Swapping side chains in a minibinder against ribose 5-phosphate isomerase B

The target, bacterial ribose 5-phosphate isomerase B: MSIVYIASDHAGFHLKDFLAEYLVGKGHEVHDLGPASDAGCDYPDSARLVTDALLQREDALGILICGTGIGMSMAANRVHGIRAALATCEFHARACRAHNNANILCLGERVTGQGLAADLADIFLSTPFEGGRHLRRVQKFD

The starting binder, 64 residues long: MPNVVSFAGLNPAQRREGRKLYRAAKREVRRAAKRLSGEPLNQVTARIFRKLRAELRRLAAQNQ

This is the structural model for those sequences.
Amino acid sequence: MSIVYIASDHAGFHLKDFLAEYLVGKGHEVHDLGPASDAGCDYPDSARLVTDALLQREDALGILICGTGIGMSMAANRVHGIRAALATCEFHARACRAHNNANILCLGERVTGQGLAADLADIFLSTPFEGGRHLRRVQKFD
Amino acid sequence: MPNVVSFAGLNPAQRREGRKLYRAAKREVRRAAKRLSGEPLNQVTARIFRKLRAELRRLAAQNQ
């Protein structure tokens, strides 16, 4: 069980809703920070909601979804203490946690189907950071 | 944050019911979003999720 903050822009709205329901069903504590509909909203605003929440909850992880995931990754990574990873495959989801201590998973609804997105979220949330030499490298840019 | 949801304390059969309740709550929010925006939508959404959390607590309490 993890504490998860999830948000999207309008282009990622349906995948966000799917994942929120999926992760609640898996027993996670899910904070859906919006939007409440697929009406237009700007991805940097949604990214800020999640990054602000994570900066107050060290034991929480985040998921940000837009059309491609790229904008979410760029916006979130402008925030000190945030390490957002765009993942398109299982190896990205595992490695970003294990090696890079990513605290936000970024997905693109136009890139990743619901089945793969659920697998990536499961891997991301269940993979611990390995520490050791990886911690030293992460600290150079943190 | 008004949209917090957890299935803590639910057994597998109760999680199936919890998912139905969650989907119903999300449908209500989507219906409200067709006619509301901004703070009015935020207030309605918060009320829907408070009701959902109360329903989930009642389900969990059946195991006590």

The site on the target comprises a helix face running from Phe13 to Lys26, a neighbouring strand from Glu29 to Asp32, and nearby loops, one of which carries Ala36. The binder lays its N-terminal loop along the strand, with Val5 hydrogen-bonded backbone to backbone with the target's Val30. Its first helix offers Arg23, Lys26 and Arg30 to the target's acidic Glu21, Asp17 and Asp32.

Every structure and outcome here is computed, with effects judged by comparing modelled interfaces, and nothing is measured. Each mutant is made from the best design so far, called the template. All swaps are in the binder.

1. Q: Asn3 hydrogen-bonds to the backbone of the target's Asp32, and Phe49, in the second helix, has no lasting target contact. If the template acquires Asn3 to Ser and Phe49 to Tyr, which way does predicted binding move? A: Upward, and this mutant becomes the template. Ser3 keeps the hydrogen bond and also nestles against Asp32, while Tyr49 grazes the same residue. A small polar side chain may fit more closely beside the strand, though the credit cannot be divided between the swaps.

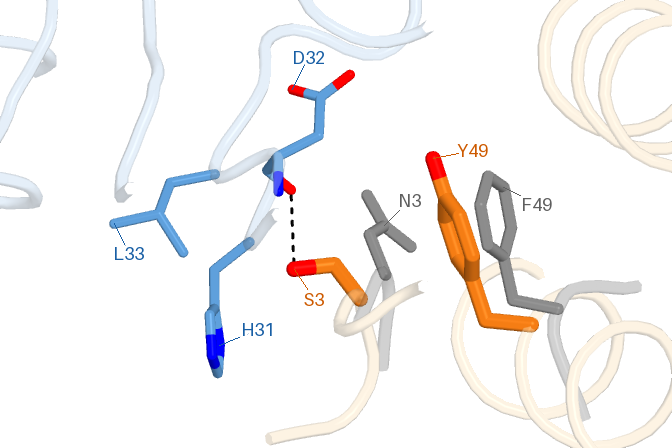
Asn3 to Ser and Phe49 to Tyr near the target's His31, Asp32 and Leu33, with old side chains gray, new ones orange and target residues blue. Each close-up shows one of several predicted models, with close polar atoms joined by dashes; the text counts only contacts that most of the models share.

2. Q: Arg23, in the first helix, lies against the target's Glu21 and forms a salt bridge with it. Does Arg23 to His bring stronger predicted binding? A: No, it weakens, and the template stays. His23 still touches Glu21, but with a hydrogen bond in place of the salt bridge. Histidine is shorter and mostly neutral, so the lost charge pairing is the likely cost.

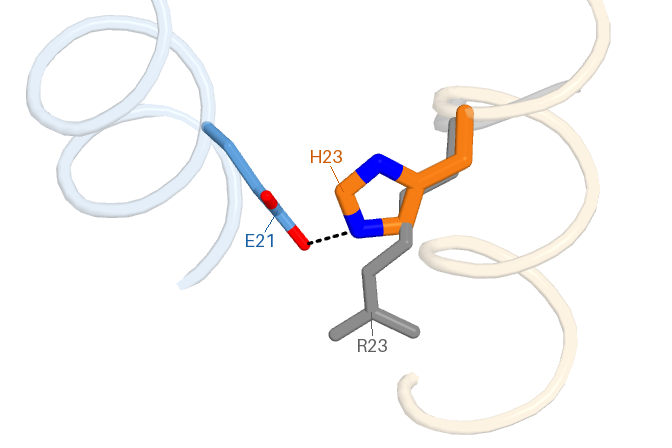
Arg23 to His beside the target's Glu21.

3. Q: Val5 pairs with the target's Val30 and rests on its Val24. The binder's Lys26 bridges to the target's Asp17 and Asp32, close to the like-charged Lys16, and Tyr49 grazes Asp32. Suppose we introduce Val5 to His, Lys26 to Trp and Tyr49 to Lys: what happens? A: Predicted binding falls sharply, and the swaps are dropped. The mutant has no reliable placement, so there are no new contacts to read. A bulky neutral ring between aspartates and a polar ring on a hydrophobic patch are both plausible culprits.

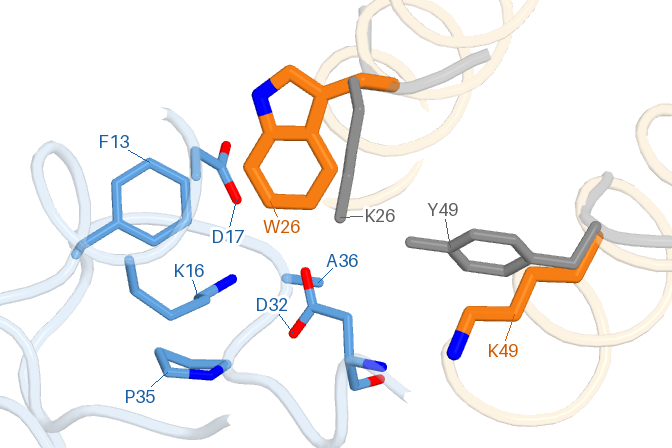
Lys26 to Trp and Tyr49 to Lys, overlaid on the template's pose near the target's Phe13, Lys16, Asp17 and Asp32.

4. Q: Phe7, in the N-terminal loop, covers the target's Val24 and Gly25. Ala8 has no regular partner, and Leu41, in the second helix, brushes the target's Ala36. With Phe7 to Trp, Ala8 to Pro and Leu41 to Tyr, where does predicted binding go? A: Far downward, leaving the template unchanged. The model cannot dock this mutant with confidence. The larger rings may crowd the interface, or proline may bend the loop away from the target; the three swaps cannot be separated.

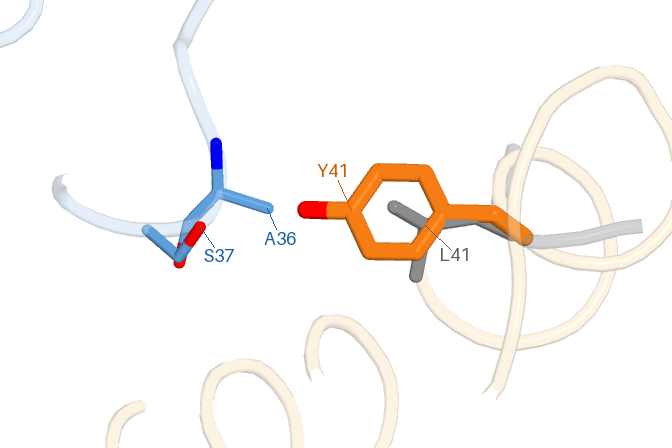
Leu41 to Tyr, overlaid on the template's pose near the target's Ala36 and Ser37.

5. Q: Met1, at the tip of the loop, leans on the target's His31. Does Met1 to Ser strengthen predicted binding? A: Yes, greatly, and this is the new template. Ser1 stays against His31 and adds hydrogen bonds to it through both backbone and side chain. This swap comes alone, so the gain is its own. A small hydroxyl-bearing residue probably fastens the chain end to histidine in a way that greasy methionine cannot.

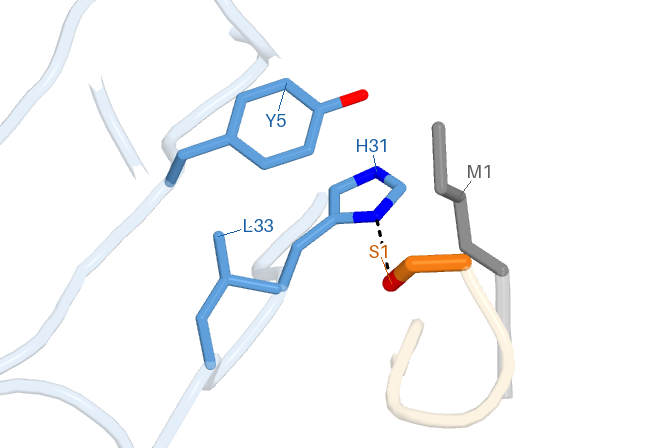
Met1 to Ser among the target's Tyr5, His31 and Leu33.

6. Q: Ser6 lightly meets the target's His28 and Glu29, and Tyr22 spreads over its Ala20, Glu21 and Val24. The binder's Lys26 pairs with Asp17 and Asp32. Suppose we make Ser6 to Thr, Tyr22 to Val and Lys26 to His: what follows? A: The prediction is much weaker binding, so the template stands. No trustworthy pose emerges. Valine probably cannot cover what tyrosine did, and, as in mutant 3, position 26 gives up its positive charge, although never as a lone swap.

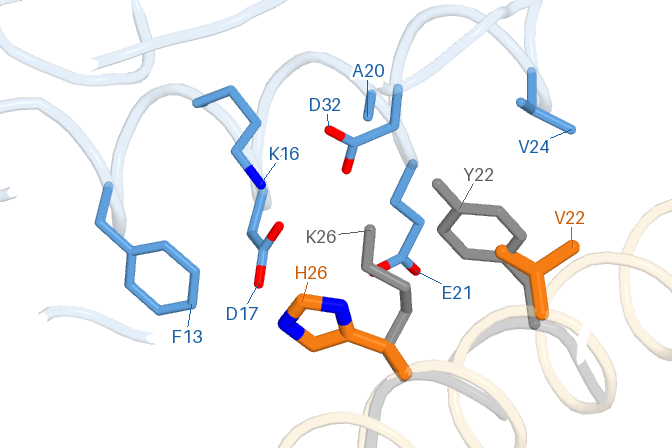
Lys26 to His and Tyr22 to Val, overlaid on the template's pose near the target's Asp17, Ala20, Glu21, Val24 and Asp32.

7. Q: Arg15, early in the first helix, hydrogen-bonds to the backbone of the target's Gly25. If the template acquires Arg15 to Thr, which direction does predicted binding take? A: It stays about flat, and the swap is not kept. Thr15 loses the bond and only skims Gly25. That bond seems to be worth little, perhaps because water serves an exposed backbone just as well.

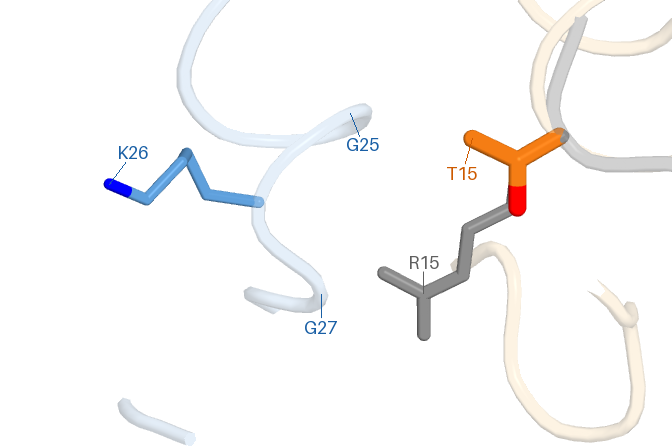
Arg15 to Thr near the target's Gly25, Lys26 and Gly27.

8. Q: Arg15 still bonds to the target's Gly25, and Ala33, further along the same helix, sits against its Ala36. Do Arg15 to Met and Ala33 to Met improve predicted binding? A: No, it weakens, and we keep the template. The binder shifts, putting Met15 on the target's Val24 and Gly27 and Met33 on its Phe13, Ser37 and Asp38. The loop slides too: Val5 pairs with Asp32, and Ser6 bonds to His31 while Ser1 lets go of it. Since position 15 has tolerated a change, the likelier cause is a long side chain wedged where alanine fitted.

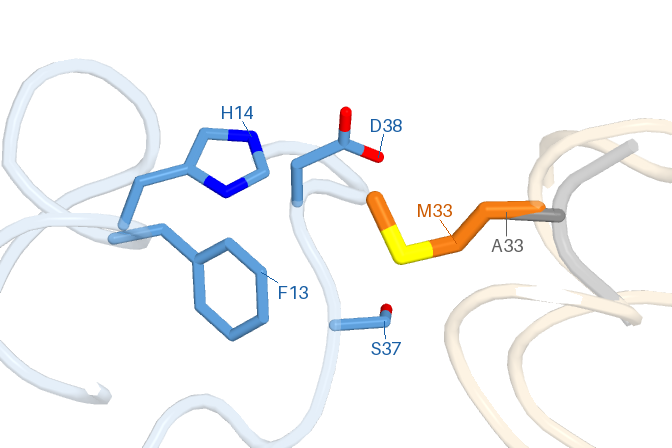
Ala33 to Met, with the old binder overlaid on the new pose, near the target's Phe13, His14, Ser37 and Asp38.

9. Q: Phe7 covers the target's Val24 and Gly25, Arg15 bonds to Gly25, and Tyr49 grazes Asp32. Suppose Phe7 to Glu, Arg15 to Tyr and Tyr49 to Ile go in together: how does the mutant fare? A: Predicted binding drops steeply, and none of the swaps is kept. The model finds no convincing arrangement for the complex. A charged carboxylate on the nonpolar Val24 patch is a natural suspect, but the other swaps may contribute.

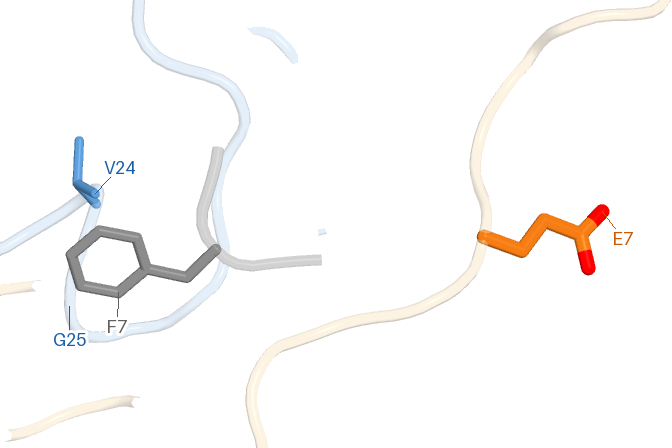
Phe7 to Glu, overlaid on the template's pose beside the target's Val24 and Gly25.

10. Q: Asn11, in the loop before the first helix, makes no consistent contact with the target. With Asn11 to Thr, which way does predicted binding move? A: Essentially nowhere, and the template remains. Thr11 also stays clear of the target, so exchanging one small polar residue for another presumably goes unnoticed at the interface.

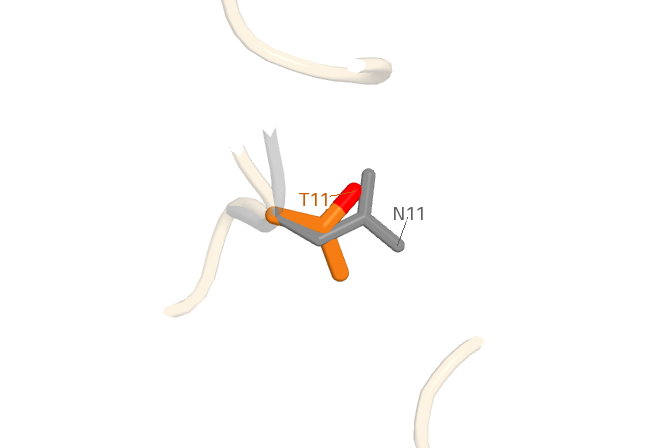
Asn11 to Thr, with no target residue near enough to be drawn.

11. Q: Ala33 sits against the target's Ala36, and Tyr49 grazes its Asp32. Do Ala33 to Ile and Tyr49 to Phe give stronger predicted binding? A: No, it is far weaker, and both are discarded. Ile33 still meets Ala36, but Phe49 loses touch with the target. Elsewhere, Ser1 loses its backbone bond to the target's His31, Ser3 its snug fit on Asp32, and Tyr22 its contact with Ala20. The branched isoleucine may prop the binder away, or the missing hydroxyl may loosen the loop.

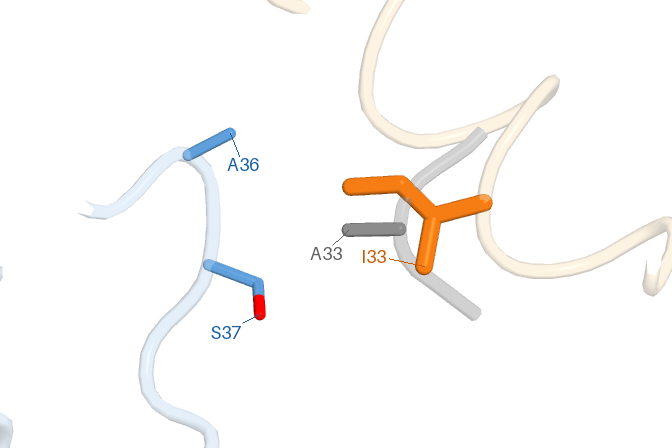
Ala33 to Ile beside the target's Ala36 and Ser37.

12. Q: Ser3 bonds to and lies against the target's Asp32, Val4 rests on its Glu29 and His31, and Arg15 bonds to Gly25. Suppose we introduce Ser3 to Lys, Val4 to Ser and Arg15 to Met: what happens? A: Little change is predicted, and the template is retained. Lys3 touches Asp32 without the hydrogen bond, Ser4 keeps only His31, and Met15 lies on Gly25. Ser6 settles onto Glu29, while Tyr22 leaves Ala20. These positions appear forgiving, unless gains and losses cancel. Met15 causes no shift here, which strengthens the case against Met33 in mutant 8.

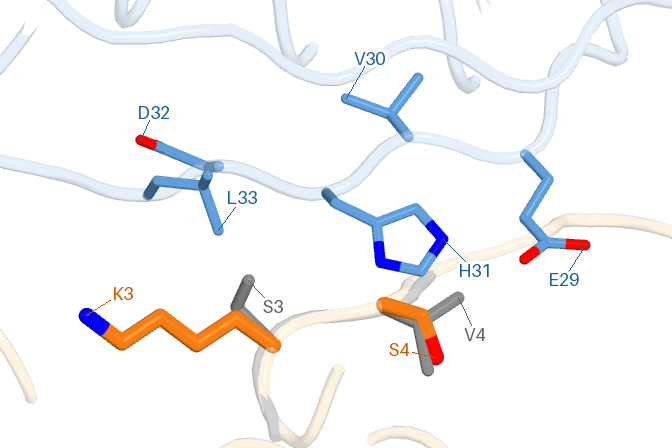
Ser3 to Lys and Val4 to Ser along the target's Glu29 to Leu33.

13. Q: Val5 rests on the target's Val24 and pairs with its Val30, while Ala33 meets Ala36. If the template acquires Val5 to Ile and Ala33 to Ser, where does predicted binding go? A: A long way down, so the template holds. Both new residues keep the old contacts, yet Ser1 loses its backbone bond to His31 and Tyr22 leaves Ala20. The contacts hardly explain so large a fall, though both positions may be tight fits.

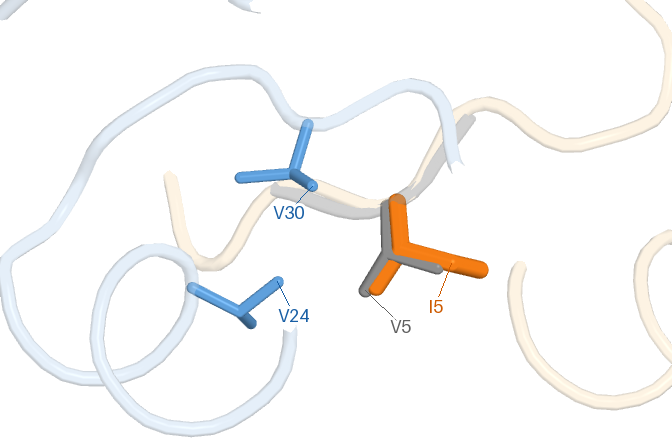
Val5 to Ile beside the target's Val24 and Val30.

14. Q: In the first helix, Arg19 lies against the target's Gly25 and Val29 against its Ala36. Do Arg19 to His and Val29 to Ser raise predicted binding? A: No, it roughly matches the template, which stays. His19 touches and hydrogen-bonds to the target's Glu21, Ser29 only skims Ala36, and Tyr22 leaves Ala20. The new bond may offset the thinner packing.

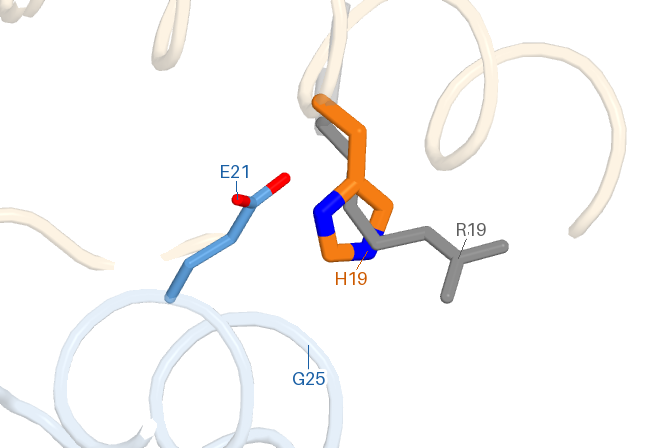
Arg19 to His near the target's Glu21 and Gly25.

15. Q: Arg16 has no stable target contact, Arg19 lies against the target's Gly25, and Val29 meets its Ala36. Suppose we make Arg16 to Lys, Arg19 to Leu and Val29 to Ile: what is the result? A: Predicted binding improves, and this mutant becomes the template. The binder's Lys16 stays off the target, Leu19 brushes Glu21 and Gly25, and Ile29 rests on Ala36. Ser6 gains Glu29 and Tyr22 leaves Ala20, but both changes also occur in mutant 12 without benefit. Isoleucine may fill the space by Ala36 better, although the contacts single out no cause.

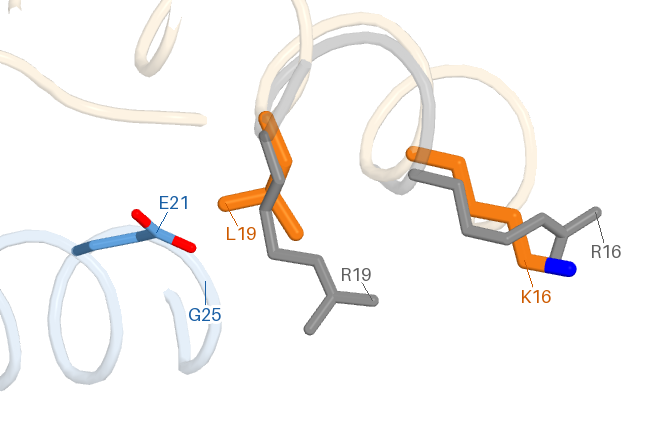
Arg19 to Leu and Arg16 to Lys, with the target's Glu21 and Gly25.

16. Q: Val4 rests on the target's Glu29 and His31, and Val5 touches its Val24 and pairs with Val30. With Val4 to Leu and Val5 to Ile, which way does predicted binding move? A: Downward, and the swaps are dropped. The loop slips along the strand: Leu4 meets the target's Leu33, Ile5 pairs with Asp32, Phe7 takes over Val30, and Ser6 bonds to His31. Ser1 loses its side-chain hold on His31, and Ser3 its bond to Asp32. The larger side chains seem to favor a different, poorer alignment.

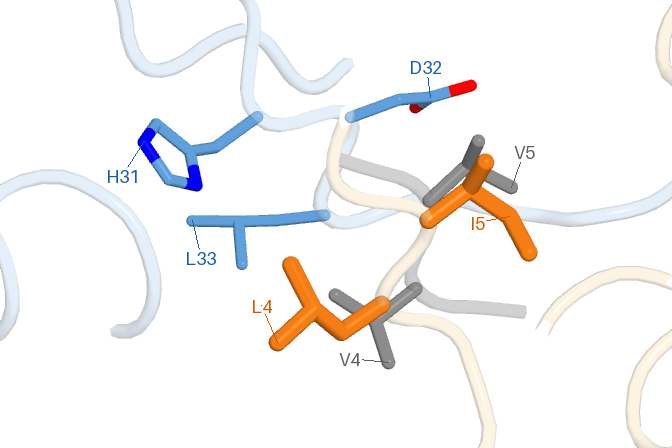
Val5 to Ile and Val4 to Leu, with the old binder overlaid on the new pose, near the target's His31, Asp32 and Leu33.

The best design overall is mutant 15, which has a confidently modelled interface and is predicted to bind far better than the start. It carries Met1 to Ser, Asn3 to Ser, Arg16 to Lys, Arg19 to Leu, Val29 to Ile and Phe49 to Tyr.

Its sequence: SPSVVSFAGLNPAQRKEGLKLYRAAKREIRRAAKRLSGEPLNQVTARIYRKLRAELRRLAAQNQ

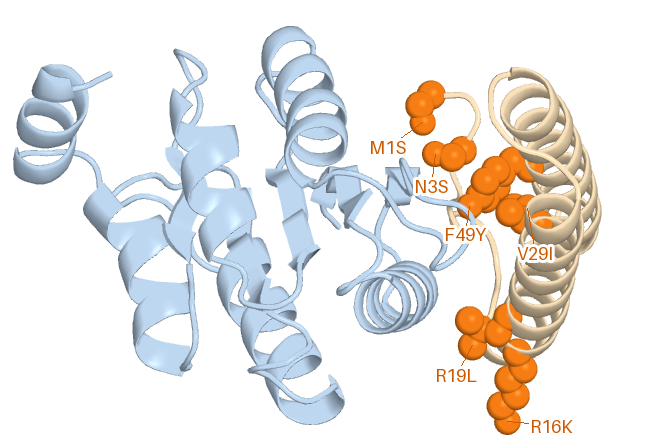
The final complex, with the target pale blue, the binder pale orange and the side chains that differ from the start as orange spheres.

What, then, does this target want? Along its strand, the predictions favor a binder loop held in one alignment, with Ser1 hydrogen-bonded to the target's His31, Val5 paired with its Val30, and Phe7 covering its Val24 and Gly25. Against its helix, they favor the broad ring of Tyr22 and long positive side chains: Arg23 for Glu21, Lys26 for Asp17 and Asp32, and Arg30 for Asp17. Beside the target's Ala36, they favor a small Ala33, with a branched hydrophobic residue at 29 as a reasonable choice.

The firmest evidence, from single swaps, supports serine at 1 and arginine at 23, and shows latitude at 11 and 15. Arg30 is never varied, and the other preferences rest on combined swaps. With that caution, the predictions argue against removing the salt bridges, enlarging Val5, replacing Phe7 or Ala33, or adding bulk that slides the loop along the strand.